User: Which surface of the ribosomal subunit interface protein does this 74-residue minibinder cover?

Target: MDLPLQITWRGIARSEGLEAAIREKAAKLQQLYERIVRCKVVVELAGRHKNQGNPYVVRVELKLPGSDITASGEHSEDVRVALRDAFEAARRRLQDFARGQRDAA

Starting binder: MPRRLTRRERRTIRRVYEEVFEAGEGEEDELVRALDRLHRAGISLRLYRAIWAAYQASNGNYDDFEAEVERALA

In silico complex, binder last:
């Protein structure tokens, strides 16, 4: 059964290709830690920003039993790079959380 | 193959429906709040996910919502 996934688009139109990529990446996180409660992804194109060449940022929020993880990548000119980096950051934090769960048992 | 929902499952499904659709506006954030509260209170992730799937799939009336939960649990 698929991981509950919310996607919020800020300043950018939803894209079926990006949604498919997000769902695939979220499914890979679920494979790492099956007890993820839900995942929220915010895809943002800033209307005004101080870093002019890099308008896209992606944030990944994971609700876990008893905790939350929030991770983002740097702003990028390429939304797919921002997406990849945000999920890689989320993966690393999830792995650290999973190790902490084992150690606390 | 559908199976019968337990009494506890039916009560949970009914409470979510009442909070989100009857007392609320049917919004996804309302569903999230209800499910997170119930998960802290001990509902399984399996039931959590089945109710989430039903919210996405159902037409908003109770009988359809309950049937979609039952289908997702099957």
């Amino acid at each position: 059964m698929d991981l509950p996934l919310q996607i919020t688009w800020r300043g950018i139109a939803r894209s079926e290709g990006l949604e498919a990529a997000i769902r695939e990446k979220a499914a890979k996180l679920q494979q790492l830690y099956e007890r993820i409660v839900r995942c929220k992804v915010v895809v943002e194109l800033a209307g005004r920003h101080k870093n002019q060449g890099n308008p896209y940022v992606v944030r990944v929020e994971l609700k876990l039993p008893g905790s939350d993880i929030t991770a983002s990548g740097e702003h990028s000119e390429d939304v797919r790079v921002a997406l990849r980096d945000a999920f890689e950051a989320a993966r690393r934090r999830l792995q650290d959380f999973a190790r902490g769960q084992r150690d606390a048992a | 193959m559908p199976r019968r929902l337990t009494r506890r499952e039916r009560r949970t499904i009914r409470r979510v429906y009442e909070e989100v659709f009857e007392a609320g506006e049917g919004e996804e954030d309302e569903l999230v709040r209800a499910l997170d509260r119930l998960h802290r209170a001990g509902i399984s992730l399996r039931l959590y996910r089945a109710i989430w799937a039903a919210y996405q799939a159902s037409n908003g009336n109770y009988d359809d919502f309950e049937a979609e939960v039952e289908r997702a649990l099957a």

Expert: It covers a patch of strands and loops: the target's N-terminal Met1, Pro4 and Gln6, its stretch from Glu34 to Arg38, and nearby Lys63. The binder meets them with its second and third helices. All structures and outcomes here are computed predictions, not experimental measurements. Each trial makes substitutions in the reference, the best binder so far.

User: Is predicted binding better after Leu45 to Ile and Ala50 to Asn, or not?

Expert: It's far worse. In the reference, Leu45 rests against the target's Arg35 and Val37, and Ala50 against its Met1. The variant has no reliable placement, and either substitution could be responsible.

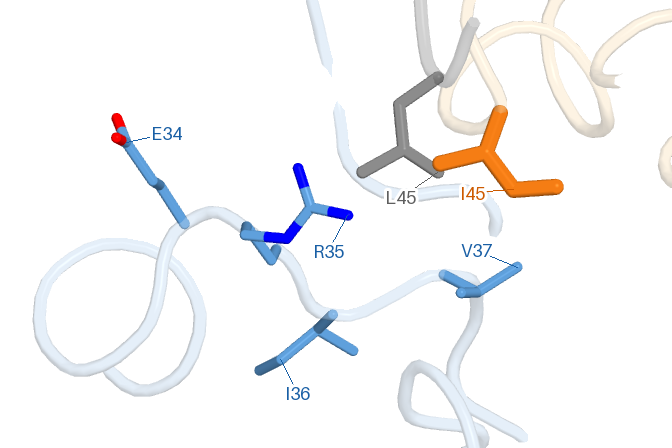
Leu45 to Ile beside target Arg35 and Val37, with the old side chain gray, the new one orange and target residues blue. These views use one predicted model apiece and draw its polar contacts as dashes; the text follows the consensus of the predictions, so the two can differ.

User: Do His39 to Tyr and Trp52 to Phe make a poorer binder than the reference?

Expert: Yes, it is predicted to be poorer. His39 only grazes target Val37, while Trp52 covers target Pro4 and Gln6. Where the new rings would sit is uncertain.

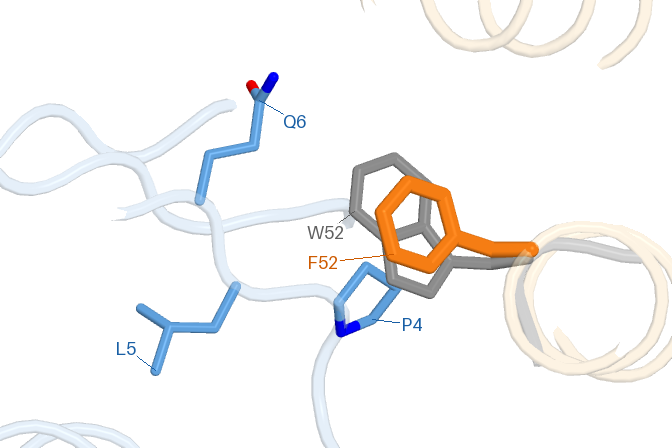
Trp52 to Phe near target Pro4, Leu5 and Gln6.

User: Claim: Arg40 to Asp with Trp52 to Phe improves binding. Agree or disagree?

Expert: Disagree; predicted binding is about equal. Asp40 removes a positive charge near target Lys63 but hardly reaches it, and Phe52 keeps the tryptophan's contacts. Binder Asp29 gains a hydrogen bond to target Gln6, and binder Asp36 meets target Lys63, without net benefit. The reference stays.

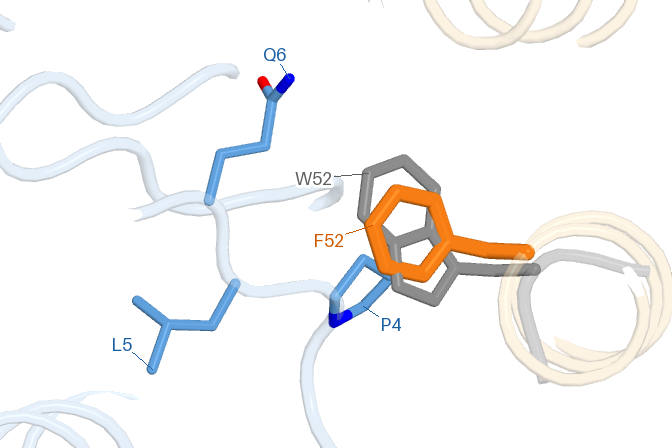
Trp52 to Phe with target Pro4, Leu5 and Gln6.

User: Is binding better after Asp36 to Asn, Leu45 to Asn, Tyr48 to Asp and Arg49 to Lys?

Expert: No, it is predicted to be far worse, with no dependable pose. In the reference, Asp36 forms a salt bridge with target Arg38, Leu45 and Tyr48 share target Val37, and Arg49 hydrogen-bonds to the target backbone at Glu34 and Ile36. Losing both charge pairing and nonpolar cover may be too much.

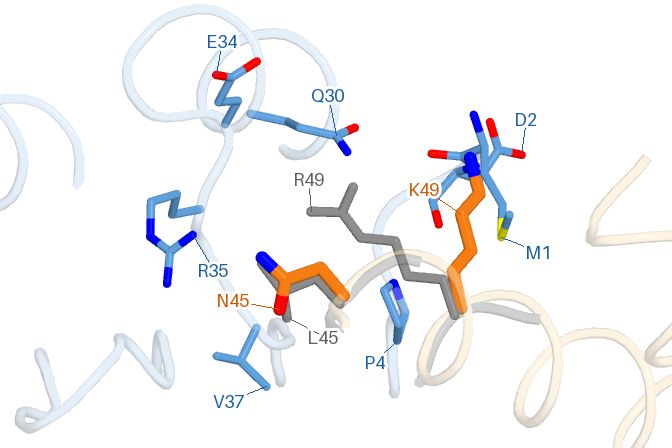
Arg49 to Lys and Leu45 to Asn near target Met1, Pro4, Glu34, Arg35 and Val37.

User: Does His39 to Tyr alone make a poorer binder?

Expert: Yes, a far poorer one in the prediction. The histidine's light touch on target Val37 gives way to an uncertain pose. Losing so little contact doesn't explain the drop; perhaps the larger ring fits badly among its present neighbours.

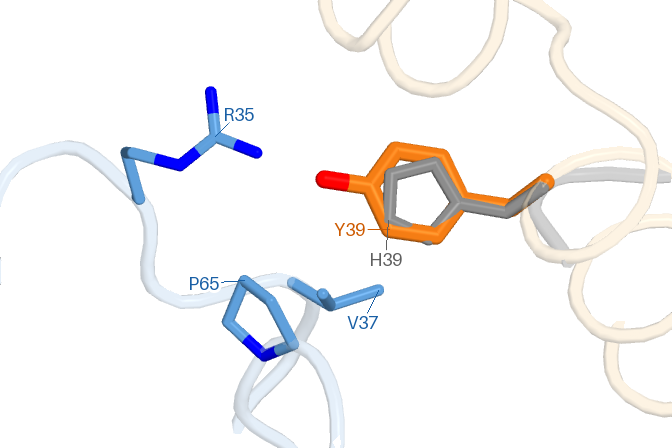
His39 to Tyr near target Arg35, Val37 and Pro65.

User: Claim: the Glu28 to Pro variant beats the reference. Agree or disagree?

Expert: Disagree; it is expected to bind far worse. Glu28 lies against target Gln6 and hydrogen-bonds to it, whereas the variant cannot be placed with confidence. Proline's side chain cannot make that bond and may also disturb the second helix.

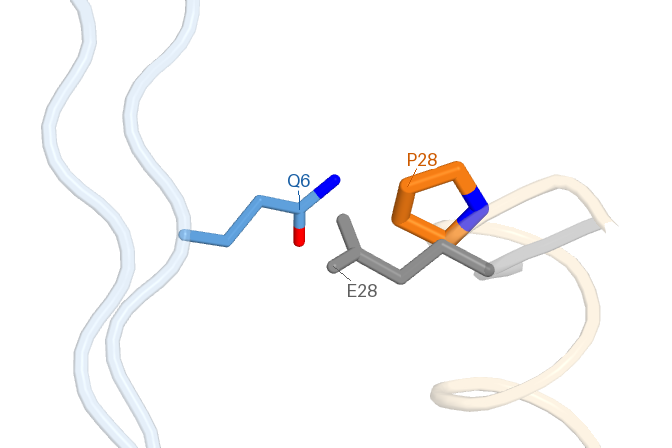
Glu28 to Pro beside target Gln6.

User: Is binding better after Arg46 to Lys and Ala72 to Leu, or not?

Expert: Not better; it is predicted to be about the same. Both positions only brush target Met1, before and after. Neither substitution is kept.

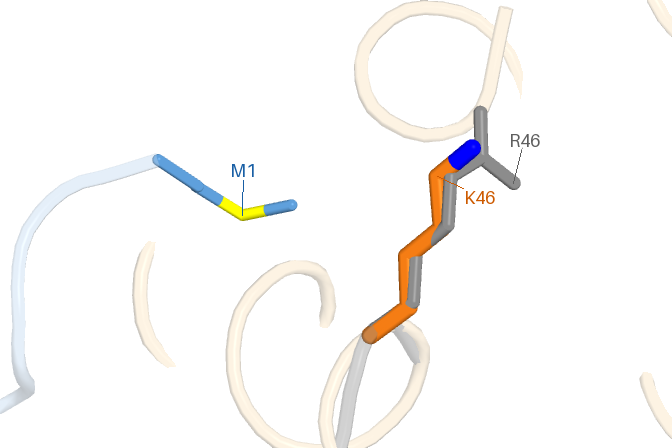
Arg46 to Lys beside target Met1.

User: Is the Arg49 to Tyr variant a poorer binder than the reference?

Expert: No, it is predicted to be far better, and becomes the reference. Tyr49 gives up arginine's hydrogen bond to the backbone of target Glu34 but keeps the one to Ile36. It lies against the target's Met1, Pro4 and now Leu3, while binder Arg46 also settles onto that methionine. The ring probably suits this nonpolar patch, with a hydroxyl to satisfy the backbone.

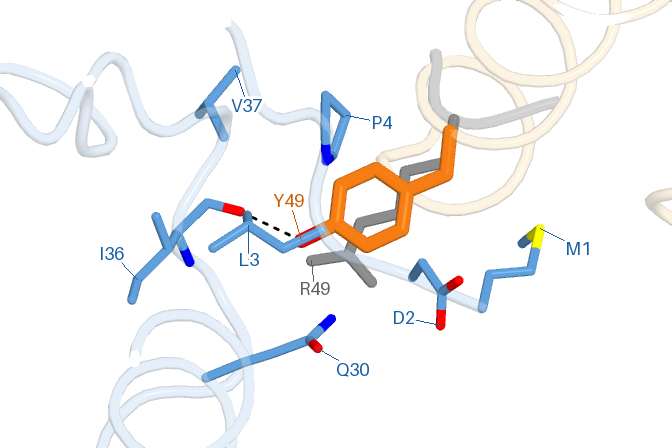
Arg49 to Tyr among target Met1, Leu3, Pro4 and Ile36.

User: Claim: Arg46 to Val with Tyr49 to Ser binds better. Agree or disagree?

Expert: Disagree; modelled binding is far worse, and the pose is unresolved. Serine is probably too short to span the target's N-terminus and Ile36 as tyrosine does, though losing Arg46 against target Met1 may contribute.

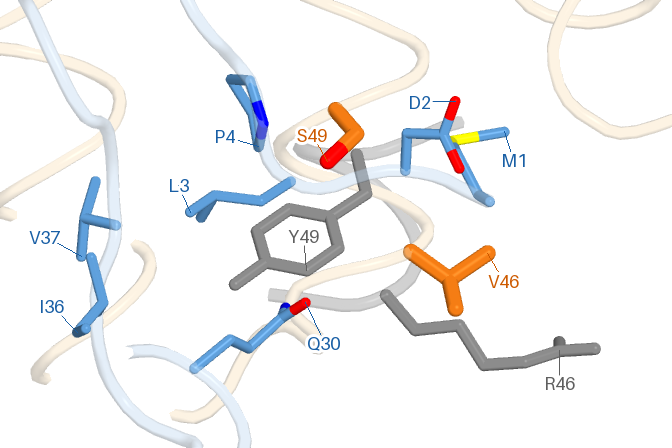
Tyr49 to Ser and Arg46 to Val near target Met1, Leu3, Pro4 and Ile36.

User: Is binding better after Glu28 to Asn, Arg46 to Asn, Ala50 to Tyr and Ala72 to Leu?

Expert: No, the prediction is far worse. The reference uses Glu28 at target Gln6 and Arg46 at target Met1, which both alanines merely skim. The variant has no trustworthy pose, so lost contacts cannot be separated from added bulk.

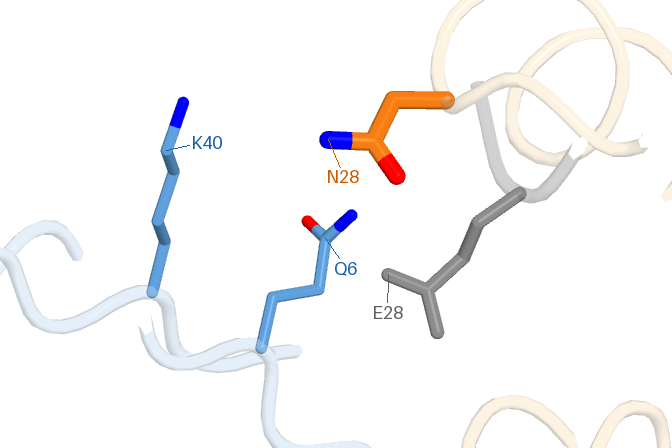
Glu28 to Asn near target Gln6 and Lys40.

User: Do Leu38 to Ala and His39 to Leu make a poorer binder?

Expert: No, a better one by prediction, and both carry forward. Leu39 packs against target Val37, which histidine scarcely reaches, plausibly a good match of nonpolar side chains. Binder position 38 has no stable target contact either way, but an indirect contribution remains possible.

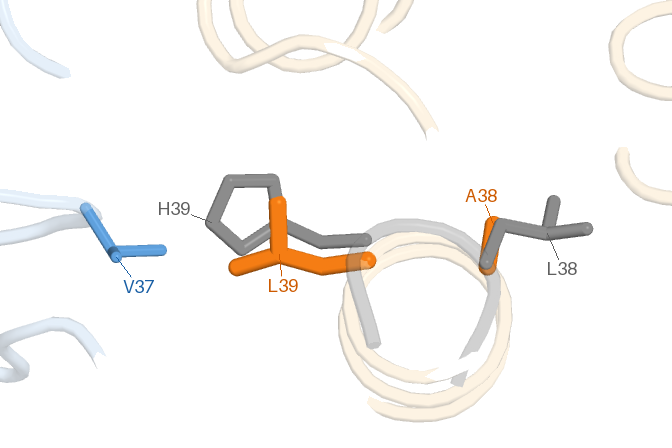
His39 to Leu and Leu38 to Ala with target Val37.

User: Claim: Leu39 to Tyr, Arg40 to Asp, Ile43 to Met and Glu66 to Lys together improve binding. Agree or disagree?

Expert: Agree, predicted binding is better, and all four enter the reference. Tyr39 keeps target Val37 and adds Lys63, with which Asp40 forms a salt bridge that arginine cannot. Binder positions 43 and 66 make no lasting contact. Elsewhere, binder Asp36 gains target Lys63, Tyr49 gains target Asp2, Tyr48 trades its hydrogen bond to target Arg38 for packing, and Trp52 loses target Gln6.

Given its earlier failure, Tyr39 seems to depend on its surroundings, perhaps binder Ala38 or Asp40, though no trial isolates which.

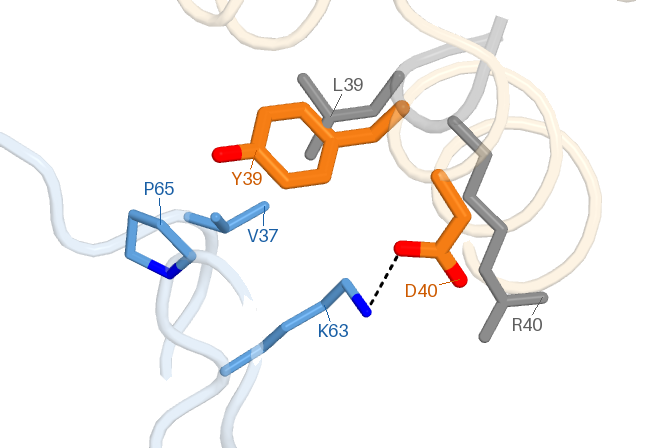
Leu39 to Tyr and Arg40 to Asp near target Val37, Lys63 and Pro65.

User: Is binding better after Ala72 to Val, or not?

Expert: Not better; computed binding is essentially unchanged. Valine turns a glancing contact with target Met1 into packing, and binder Trp52 regains target Gln6, but extra contact need not bring a gain. Ala72 stays.

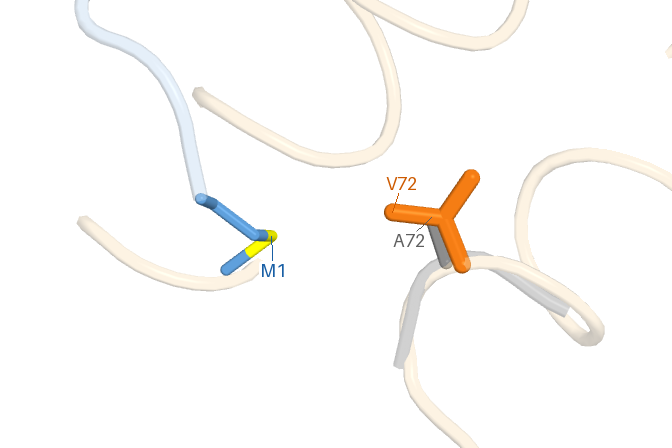
Ala72 to Val beside target Met1.

User: Do Asp29 to Asn, Asp36 to Ser, Tyr39 to Ile and Trp52 to Phe make a poorer binder?

Expert: Yes, far poorer as modelled, with no reliable placement. In the reference, Asp29 hydrogen-bonds to target Gln6, Asp36 pairs with target Arg38, Tyr39 covers target Val37 and Lys63, and Trp52 meets target Pro4. Losing the salt bridge is one plausible cause among several.

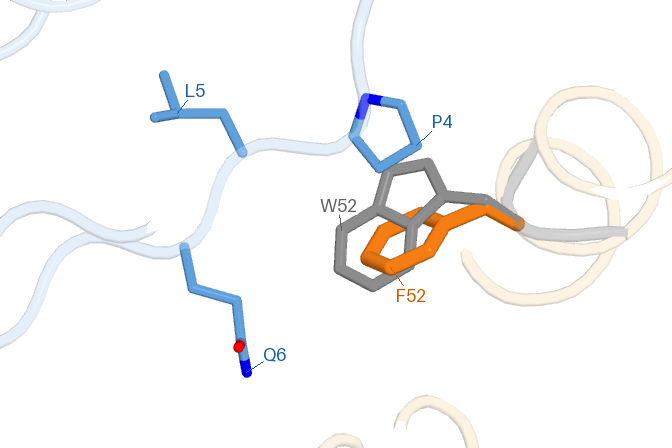
Trp52 to Phe alongside target Pro4, Leu5 and Gln6.

User: Claim: Glu28 to His, Val32 to Ser, Tyr48 to Glu and Tyr49 to Ser give a better binder. Agree or disagree?

Expert: Disagree; it is predicted to bind far worse, and in a different pose. These positions leave the target's N-terminal segment, Val37 and Arg38. Instead, His28 and Ser32 hydrogen-bond to target Ser72, Ser49 to target Thr70, and Glu48 pairs with target Arg93. The new polar contacts apparently cannot replace the original packing.

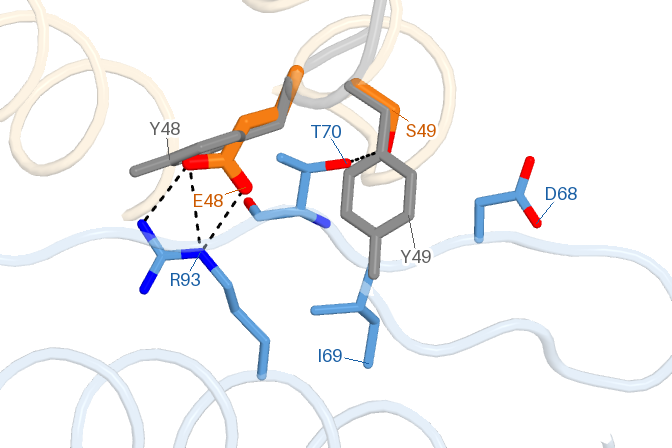
Tyr49 to Ser and Tyr48 to Glu, with the binders overlaid, near target Asp68, Thr70 and Arg93.

User: Is binding better after Tyr39 to Asn, or not?

Expert: It's predicted to be worse. Tyrosine lies against target Val37 and Lys63, while asparagine just grazes the valine. Binder Trp52 recovers target Gln6, but that seems not to offset the lost ring.

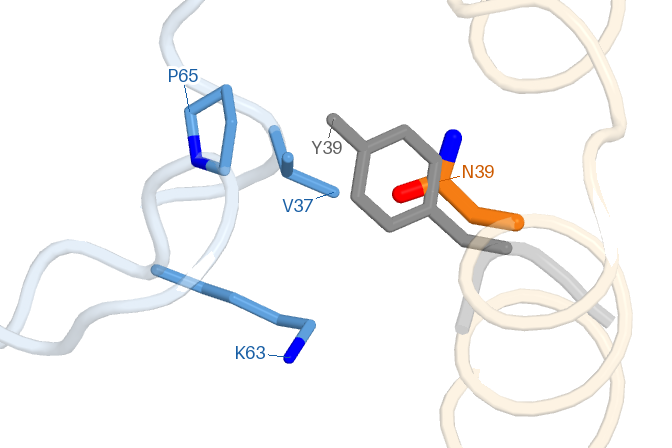
Tyr39 to Asn near target Val37, Lys63 and Pro65.

User: Do Glu28 to Asn, Asp36 to Gln, Leu45 to Trp and Tyr49 to His make a poorer binder?

Expert: Yes, expected binding is far poorer. The original residues hold, respectively, the target's Gln6, its Arg38 and Lys63, its Arg35 and Val37, and its N-terminus. With all four changed and the pose uncertain, no single cause stands out.

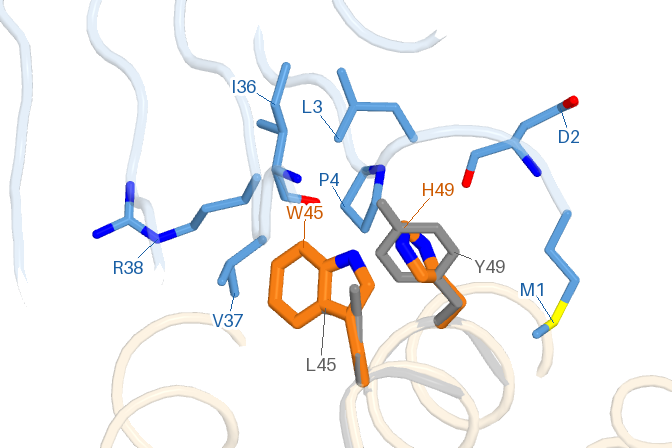
Tyr49 to His and Leu45 to Trp near target Met1, Pro4, Ile36 and Val37.

User: Claim: the Asp40 to Phe variant beats the reference. Agree or disagree?

Expert: Disagree; predicted binding is worse. Phenylalanine touches target Lys63 but cannot keep the salt bridge. Binder Asp36 also loses that lysine and Tyr48 loses target Arg38, although Trp52 regains target Gln6. Opposite charge appears to serve better here than bulk.

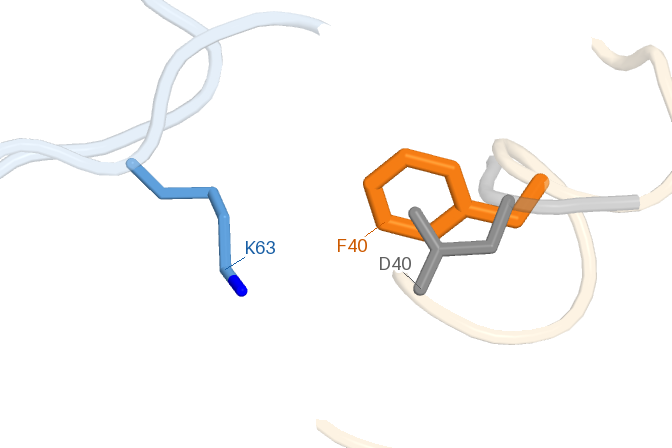
Asp40 to Phe beside target Lys63.

User: Which design is best overall?

Expert: The one carrying Leu38 to Ala, His39 to Tyr, Arg40 to Asp, Ile43 to Met, Arg49 to Tyr and Glu66 to Lys. It is predicted to bind far better than the starting binder, with a confidently modelled interface.

Final binder: MPRRLTRRERRTIRRVYEEVFEAGEGEEDELVRALDRAYDAGMSLRLYYAIWAAYQASNGNYDDFKAEVERALA

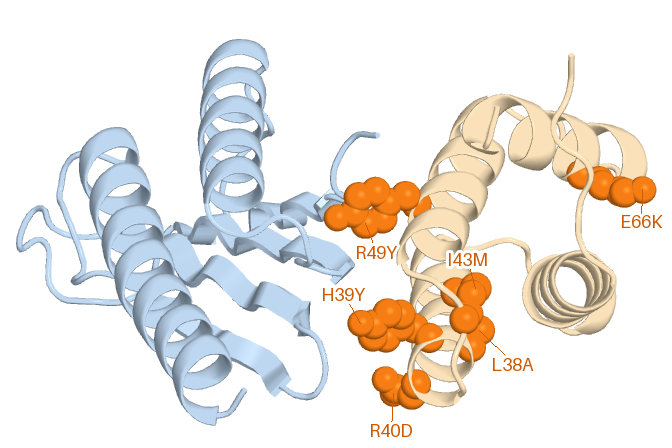
The whole final complex, with the target pale blue, the binder pale orange and side chains that differ from the start as orange spheres.

User: What does this target want from a binder?

Expert: The predictions most clearly favor tyrosine at binder position 49, covering the target's N-terminus and hydrogen-bonding to its Ile36 backbone. At binder position 39 they favor a side chain that packs against target Val37: leucine, or tyrosine in the final surroundings, though not in the starting ones. Binder Asp40 is favored when it can pair with target Lys63.

The rest of the modelled interface uses nonpolar and aromatic binder residues, Leu45, Tyr48 and Trp52, across target Pro4 and Val37. Binder Val32 and acidic Asp36 meet target Arg38, while Glu28 and Asp29 offer hydrogen bonds to target Gln6. These positions mostly change in groups, so their individual needs are less certain.

The predictions argue against proline at binder position 28, asparagine at 39, phenylalanine at 40, and combinations that put small or charged residues in place of the tyrosines at 48 and 49. Extra bulk at binder position 72 shows no predicted benefit.